# Editing a minibinder against a YolD-like family protein

The site on this YolD-like family protein from Flavobacteriales poses a mixed chemical problem. A tryptophan, a methionine and small nonpolar side chains lie among polar and charged groups, so a binder must cover greasy surface without leaving those groups cut off from both water and bonding partners.

Target sequence: MKTTTLAGTPTLIQKEDIPNLRFPKEPLQRSKDEQSILRKTLRDSMVLGNIHHRKIRIVFQDEEGIKEVRTTIWAADDRFIVLKKGVSIPVDRVVEITF

The starting binder, a helical minibinder of 75 residues: SEAREREDDRLIQEFPDKSFRAIFELKYKDARREVRRLIKKYRSLLSEGALAAFRKIVAPVRSNLREKRREELAQ

Folding the sequences together gives this model.
């Protein structure tokens, strides 16, 4: 089977690796609808992480490319997602969140 | 010690669970009161070494409480 480039395929990392990443200050481009969906999804993820203790999949983009972690969200606001052990991902760099 | 670290980790994980439950289930004034109580309680239980991590979780808890107030005023 011939495959295309993997440039868009997320690289799975551990949350402990996130402090070593560099994030551009420029926010990822999102429509108003996408931004609204992301806010609702973050709320749902906090419920799953805090109340049900479920791991969620967070896809985000740092300066190197697209990465993924699977972990619980401890807290989030409009600027940062705080993960287990206080590790943070900027909301502006989040591509998608799935359950 | 490892025992102290384990207890701090348990407390830090328990705090956002209780705080966000209050924010999502209660009306603003009740949620504010409960969150303030929880912040005071958990700060007093944590060792000095855990306070930096605790502060990183308190900030988004407070931010969500402010947003809840805005949502209730907009109704």
């Amino acid at each position: 089977m011939k495959t295309t480039t993997l440039a868009g395929t997320p690289t799975l990392i551990q949350k402990e690796d996130i402090p070593n990443l560099r994030f551009p200050k420029e926010p990822l481009q999102r429509s108003k609808d996408e931004q609204s969906i992301l806010r609702k999804t973050l709320r749902d993820s906090m419920v799953l992480g805090n109340i049900h203790h479920r791991k969620i999949r967070i896809v985000f983009q740092d300066e190197e490319g697209i990465k993924e972690v699977r972990t619980t969200i401890w807290a989030a606001d409009d600027r940062f997602i705080v993960l287990k052990k206080g590790v943070s991902i900027p909301v502006d760099r989040v591509v998608e969140i799935t359950f | 010690s490892e025992a102290r670290e384990r207890e701090d980790d348990r407390l830090i994980q328990e705090f956002p669970d209780k705080s966000f439950r209050a924010i999502f289930e209660l009306k603003y004034k009740d949620a504010r009161r409960e969150v303030r109580r929880l912040i005071k309680k958990y700060r007093s239980l944590l060792s000095e070494g855990a306070l930096a991590a605790f502060r990183k979780i308190v900030a988004p808890v407070r931010s969500n409480l402010r947003e809840k107030r805005r949502e209730e005023l907009a109704q």

All structures and binding outcomes here come from computation rather than experiment.

At the start, binder helix 1 lays Ile12 against target Trp74 and Phe20 against target Met46 and Ala75, while its Asp9 pairs with target Lys85. Binder helix 3 follows the target from Trp74 to Asp77. Each round edits the running best, which is initially this starting binder.

1. What happens when helix 1 takes the edit proline 16 to serine? The modelled interface improves greatly, and the edit is carried forward. Pro16 only grazes target Asn50 and Trp74, whereas Ser16 hydrogen bonds to Asn50 and the backbone of Trp74. Binder Gln13 also trades packing against that tryptophan for a hydrogen bond. A small hydroxyl probably suits this polar spot, and removing proline may steady the helix too.

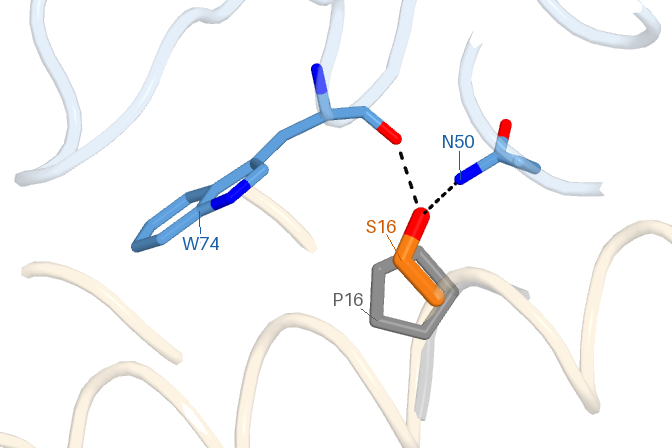
Proline 16 to serine, with the old side chain in gray, the new one in orange, and target Asn50 and Trp74 in blue. These views use one predicted model apiece and draw its polar contacts as dashes; some don't hold up in repeat predictions, and the text doesn't count them.

2. How does the binder fare with phenylalanine 20 to tyrosine in helix 1 and proline 60 to tyrosine in helix 3? Its modelled interface deteriorates, so neither edit is kept. Tyr20 still rests on target Met46 and Ala75 and adds a hydrogen bond to the Ala76 backbone. Tyr60 covers target Ala75 through Asp77, as proline does, and also reaches Phe80 and Val82. However, binder Phe24, Lys56 and Ser63 lose packing, suggesting that the added bulk displaces neighbours.

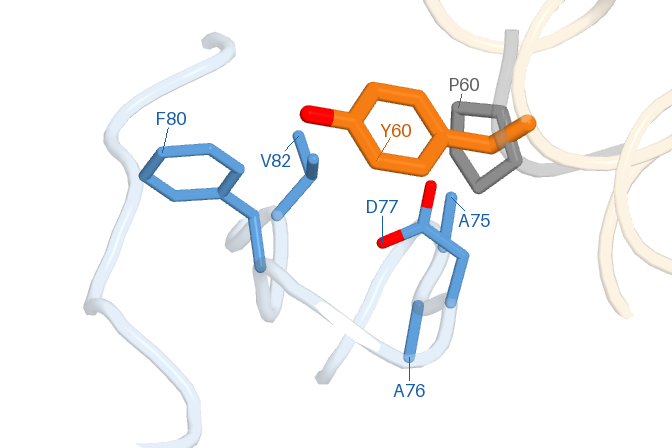
Proline 60 to tyrosine, beside target Ala75, Ala76, Asp77, Phe80 and Val82.

3. What follows from glutamine 13 to arginine plus serine 16 to leucine, both in helix 1? The modelled interface deteriorates, and the running best stands. Position 13 switches its hydrogen bond from target Trp74 to His53, while Leu16 leans on Trp74 without serine's hydrogen bonds. Losing those bonds is a plausible cost, though the two edits cannot be judged separately.

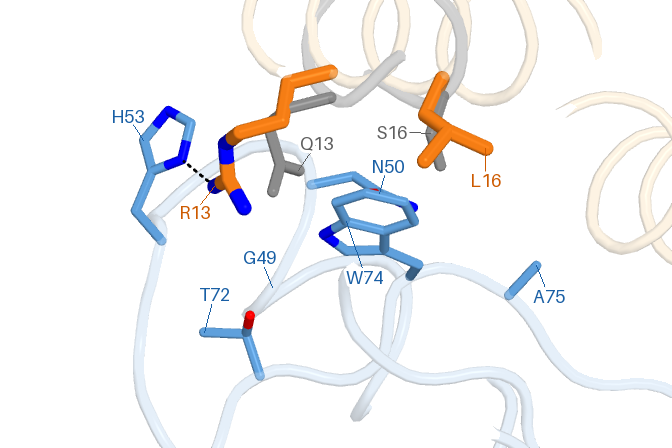
Glutamine 13 to arginine and serine 16 to leucine, near target Asn50, His53 and Trp74.

4. What does phenylalanine 20 to aspartate do? It makes the modelled interface deteriorate and is dropped. The ring sits against target Met46 and Ala75, but Asp20 scarcely reaches Met46 or Asn50. Binder Phe24 also loses contact with target Met46 and Val47. A short, charged side chain seems a poor cover for this nonpolar patch.

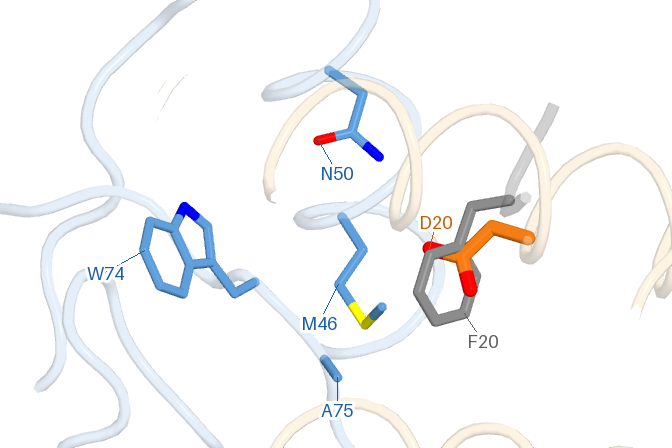
Phenylalanine 20 to aspartate, with target Met46, Asn50, Trp74 and Ala75.

5. And phenylalanine 20 to tyrosine on its own? The modelled interface is essentially unchanged, so Phe20 stays. Tyrosine preserves the packing on target Met46 and Ala75 and hydrogen bonds to the Ala76 backbone, a bond that may only repay the cost of taking the hydroxyl out of water. This points to Tyr60 as the likelier problem in round 2.

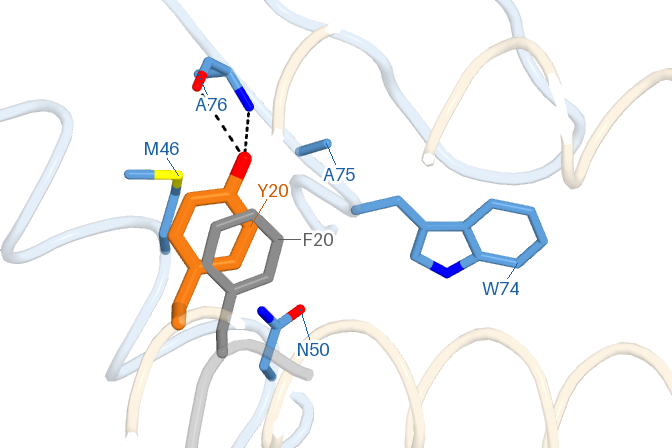
Phenylalanine 20 to tyrosine, near target Met46, Ala75 and Ala76.

6. How does isoleucine 12 to tyrosine, in helix 1, turn out? The modelled interface deteriorates sharply, and Ile12 is retained. Either residue lies against target Trp74, but with tyrosine present, binder Asp9 loses its salt bridge to target Lys85 and its packing on Lys84 and Lys85. The larger ring may push this end of the helix out of place.

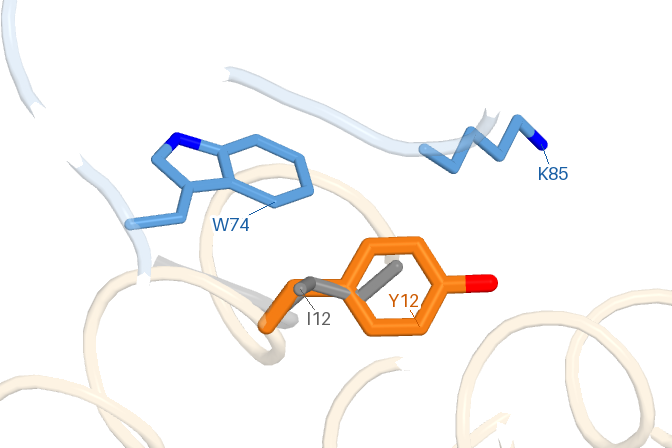
Isoleucine 12 to tyrosine, beside target Trp74 and Lys85.

7. In helix 3, what is the effect of asparagine 64 to phenylalanine? A large deterioration of the modelled interface follows, and the edit is discarded. Asn64 hydrogen bonds to the backbone of target Ala76, while Phe64 instead rests on target Arg43 and Met46. The new packing apparently cannot make up for depriving a backbone group of its partner.

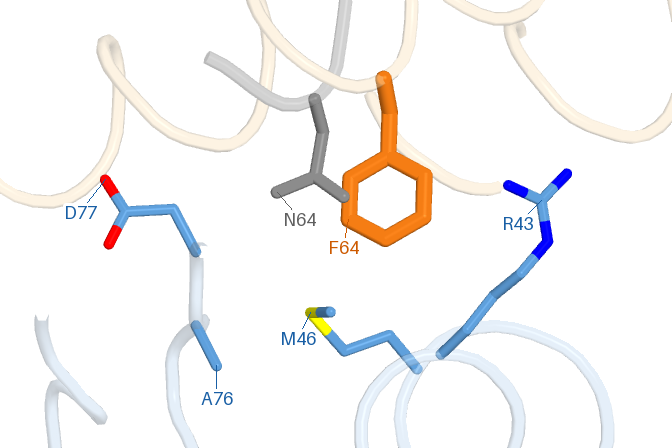
Asparagine 64 to phenylalanine, with target Arg43, Met46, Ala76 and Asp77.

8. What comes of pairing alanine 53 to lysine with isoleucine 57 to methionine in helix 3? The modelled interface deteriorates, and both are set aside. Lys53 settles against target Lys85 and Gly86, which alanine only brushes. Met57 keeps isoleucine's contacts with target Trp74 and Ala75 but loses Val82, and binder Asp9 loses packing on target Lys84 and Lys85. Placing lysine near lysine could be costly, as could methionine's flexibility.

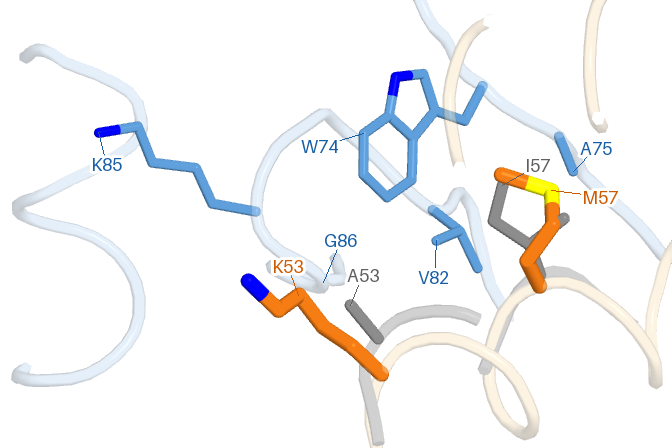
Alanine 53 to lysine and isoleucine 57 to methionine, near target Trp74, Val82, Lys85 and Gly86.

9. What about glutamate 5 to tryptophan in helix 1 with glutamate 71 to leucine in helix 3? With this pair the modelled interface deteriorates, leaving the running best as it is. Glu5 hardly meets target Lys85, but Glu71 forms a salt bridge with target Arg43, and neither replacement makes lasting contact. The lost bridge is the more visible explanation, although this round does not isolate it.

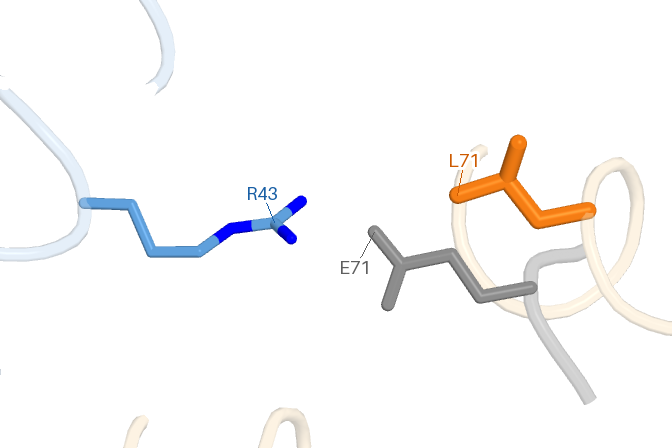
Glutamate 71 to leucine, shown with target Arg43.

10. How does the design respond to glutamate 67 to arginine in helix 3? The modelled interface improves, giving a new running best. Glu67 only skims target Arg39 and Arg43. Arg67 forms a salt bridge with target Asp78 and lies along Arg43, gains that seem to outweigh the nearness of like charges. Elsewhere, binder Gln13 and Asp17 leave target Trp74 and Asn50, respectively, to hydrogen bond with His52.

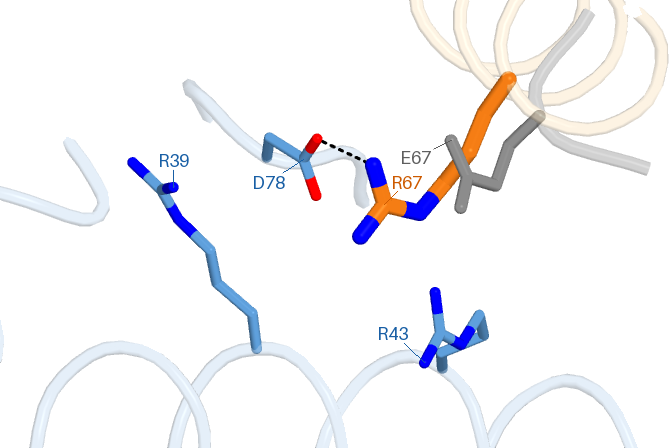
Glutamate 67 to arginine, among target Arg39, Arg43 and Asp78.

11. What results from glutamine 13 to asparagine? The modelled interface deteriorates, so Gln13 remains. Glutamine bonds to the backbone of target His52, while the shorter amide bonds to His53, and binder Asp17 loses its hold on target His52. Glutamine's length may fit this loop better.

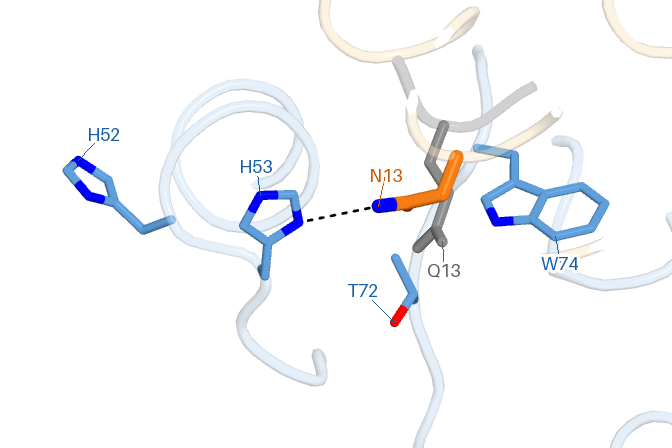
Glutamine 13 to asparagine, with target His52, His53, Thr72 and Trp74.

12. What does proline 60 to tyrosine do as a single edit? The modelled interface deteriorates greatly, and proline is kept. Pro60 already touches target Ala75, Ala76, Asp77 and Val82, and tyrosine adds Phe80. Yet binder Asp9 loses its salt bridge to target Lys85, and binder Gln13 its bond to target His52. A big ring here may shift the whole binder, disturbing even helix 1.

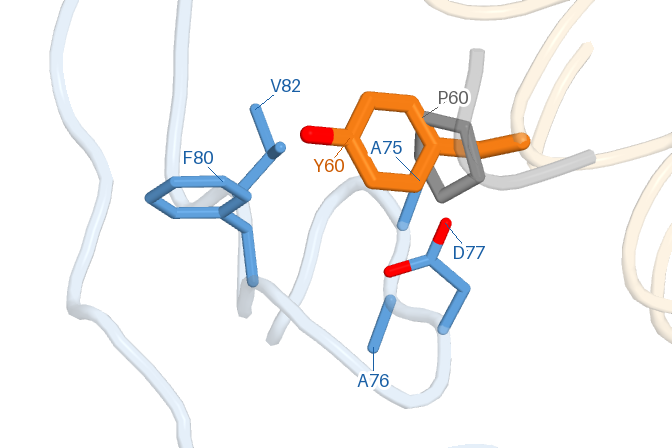
Proline 60 to tyrosine, shown against target Ala75 through Asp77, Phe80 and Val82.

13. How does proline 60 to methionine compare with the running best? The modelled interface deteriorates, and the edit is left behind. Methionine keeps proline's contacts and reaches target Phe80, but binder Gln13 and Asp17 both release target His52. As with tyrosine, extra reach seems to be worth less than a compact fit.

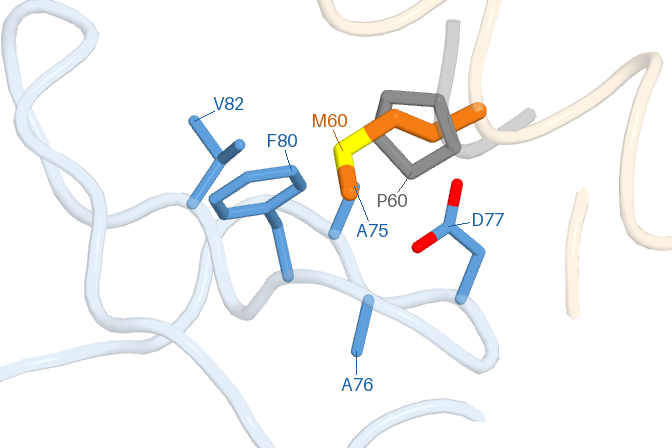
Proline 60 to methionine, beside target Ala75 through Asp77, Phe80 and Val82.

14. Where does lysine 56 to methionine, in helix 3, lead? It leads to a deterioration of the modelled interface, so Lys56 stays. Both side chains lie on target Gly86. Binder Gln13 and Asp17 lose their bonds to target His52, but the local contacts do not explain why.

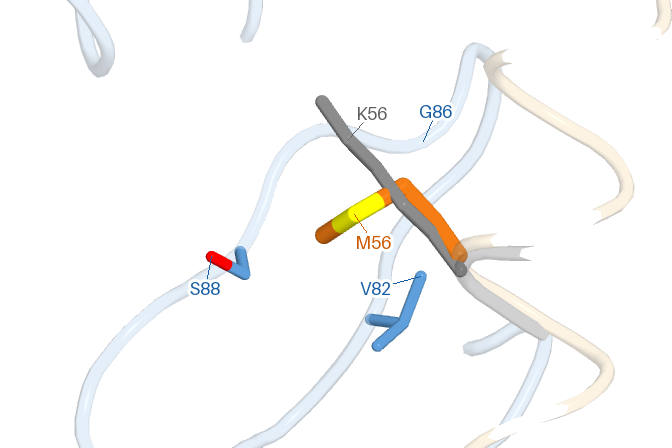
Lysine 56 to methionine, near target Val82, Gly86 and Ser88.

15. What is the outcome of asparagine 64 to leucine? The modelled interface deteriorates severely, and asparagine is retained. Leucine touches target Asp77 but cannot make the hydrogen bond to the Ala76 backbone, and binder Glu71 loses its bridge to target Arg43. Because leucine is close to asparagine in size, the missing amide is a likelier cause than bulk.

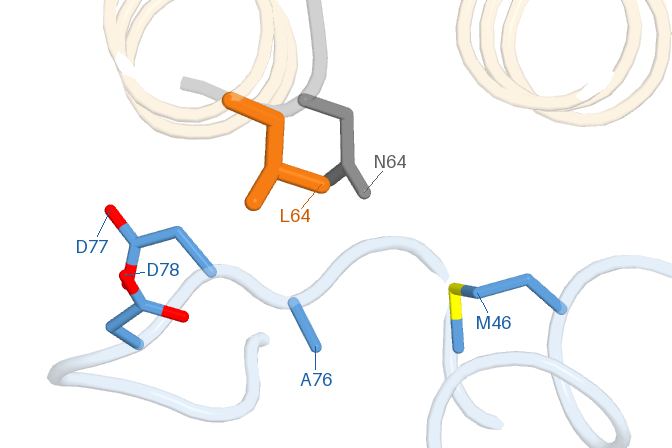
Asparagine 64 to leucine, with target Met46, Ala76, Asp77 and Asp78.

16. What happens with isoleucine 57 to valine? The modelled interface improves, and Val57 joins the running best. Both residues rest against target Trp74. Binder Gln13 regains its bond to that tryptophan, while it and binder Asp17 let go of target His52. The smaller branched side chain may seat more comfortably, though the contacts give no clear reason.

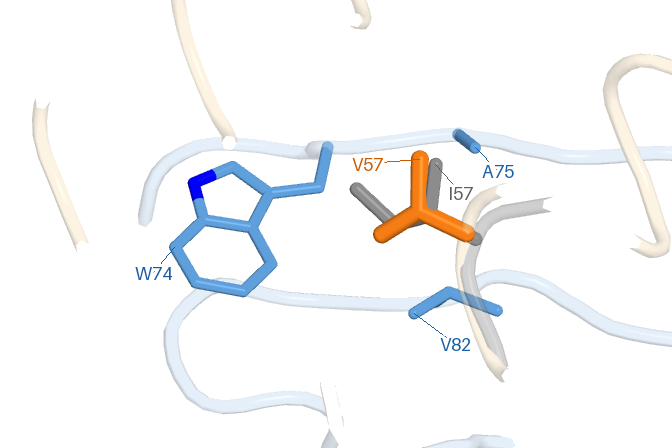
Isoleucine 57 to valine, beside target Trp74, Ala75 and Val82.

17. How do phenylalanine 20 to isoleucine and asparagine 64 to aspartate fare together? The modelled interface deteriorates steeply, and neither is kept. Ile20 holds target Met46 but exchanges Ala75 for Val47 and Asn50. Asp64 loses the bond to target Ala76 and finds no stable partner. Aspartate lacks asparagine's hydrogen bond donor, which fits the other results at position 64, but either edit could contribute.

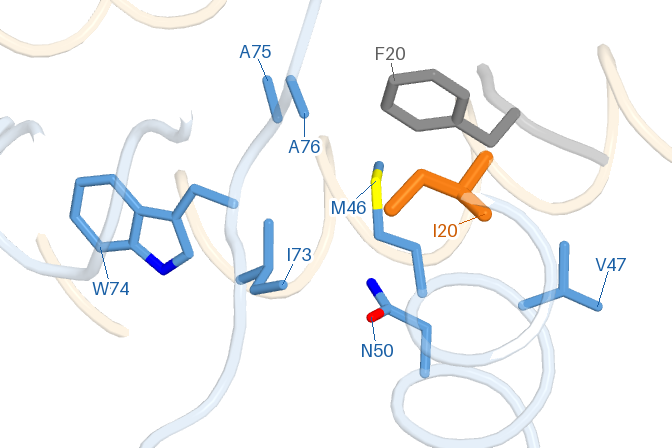
Phenylalanine 20 to isoleucine, near target Met46, Val47, Asn50 and Ala75.

18. What follows from phenylalanine 24 to glycine in helix 1 with serine 44 to alanine in helix 2? The modelled interface improves, and both edits are carried forward. Phe24 covers target Met46 and Val47, whereas Gly24 only just meets Val47. Position 44 has no regular target contact before or after. Binder Gln13 and Asp17 regain their bonds to target His52. Removing the ring may let helix 1 resettle, or alanine may stabilize helix 2, so neither edit can take the credit alone.

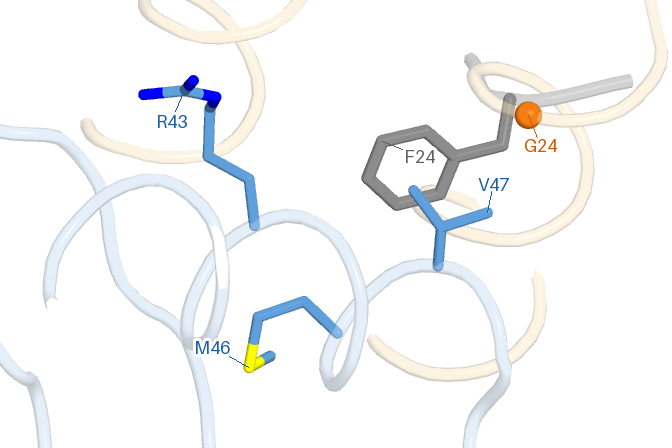
Phenylalanine 24 to glycine, with target Arg43, Met46 and Val47.

The best design overall combines proline 16 to serine, phenylalanine 24 to glycine, serine 44 to alanine, isoleucine 57 to valine and glutamate 67 to arginine. Its interface is predicted with confidence and is greatly improved over the start.

Final sequence: SEAREREDDRLIQEFSDKSFRAIGELKYKDARREVRRLIKKYRALLSEGALAAFRKVVAPVRSNLRRKRREELAQ

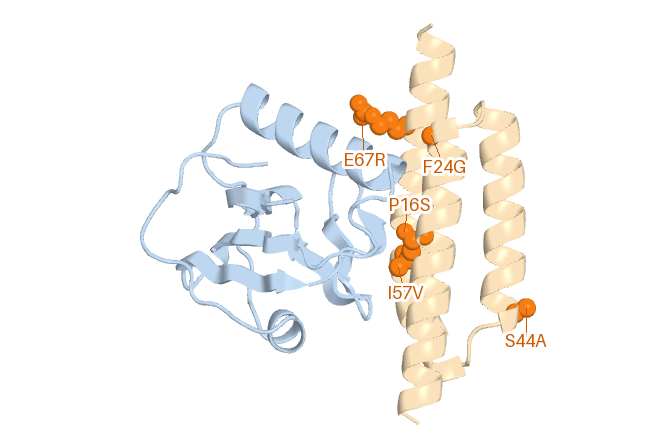
The whole final complex, with the target in pale blue, the binder in pale orange and side chains that differ from the start as orange spheres.

The predictions favor a binder that fits closely along the target strand from Trp74 to Ala76 and hydrogen bonds to its backbone, using a small hydroxyl at binder position 16 and an amide at 64. Around these bonds they favor compact nonpolar binder residues (Ile12, Val57 and Pro60) and an aromatic ring at 20, either phenylalanine or tyrosine, over target Met46 and Ala75.

At the edges, the favored design pairs binder Asp9 with target Lys85 and binder Arg67 with target Asp78. It keeps binder Lys56 against target Gly86, while binder Gln13 and Asp17 engage target His52 and His53. The predictions argue against bulky side chains at binder positions 12 and 60, aspartate at 20, a shorter amide at 13, and hydrophobic replacements for Asn64, even when the new residue touches more of the target.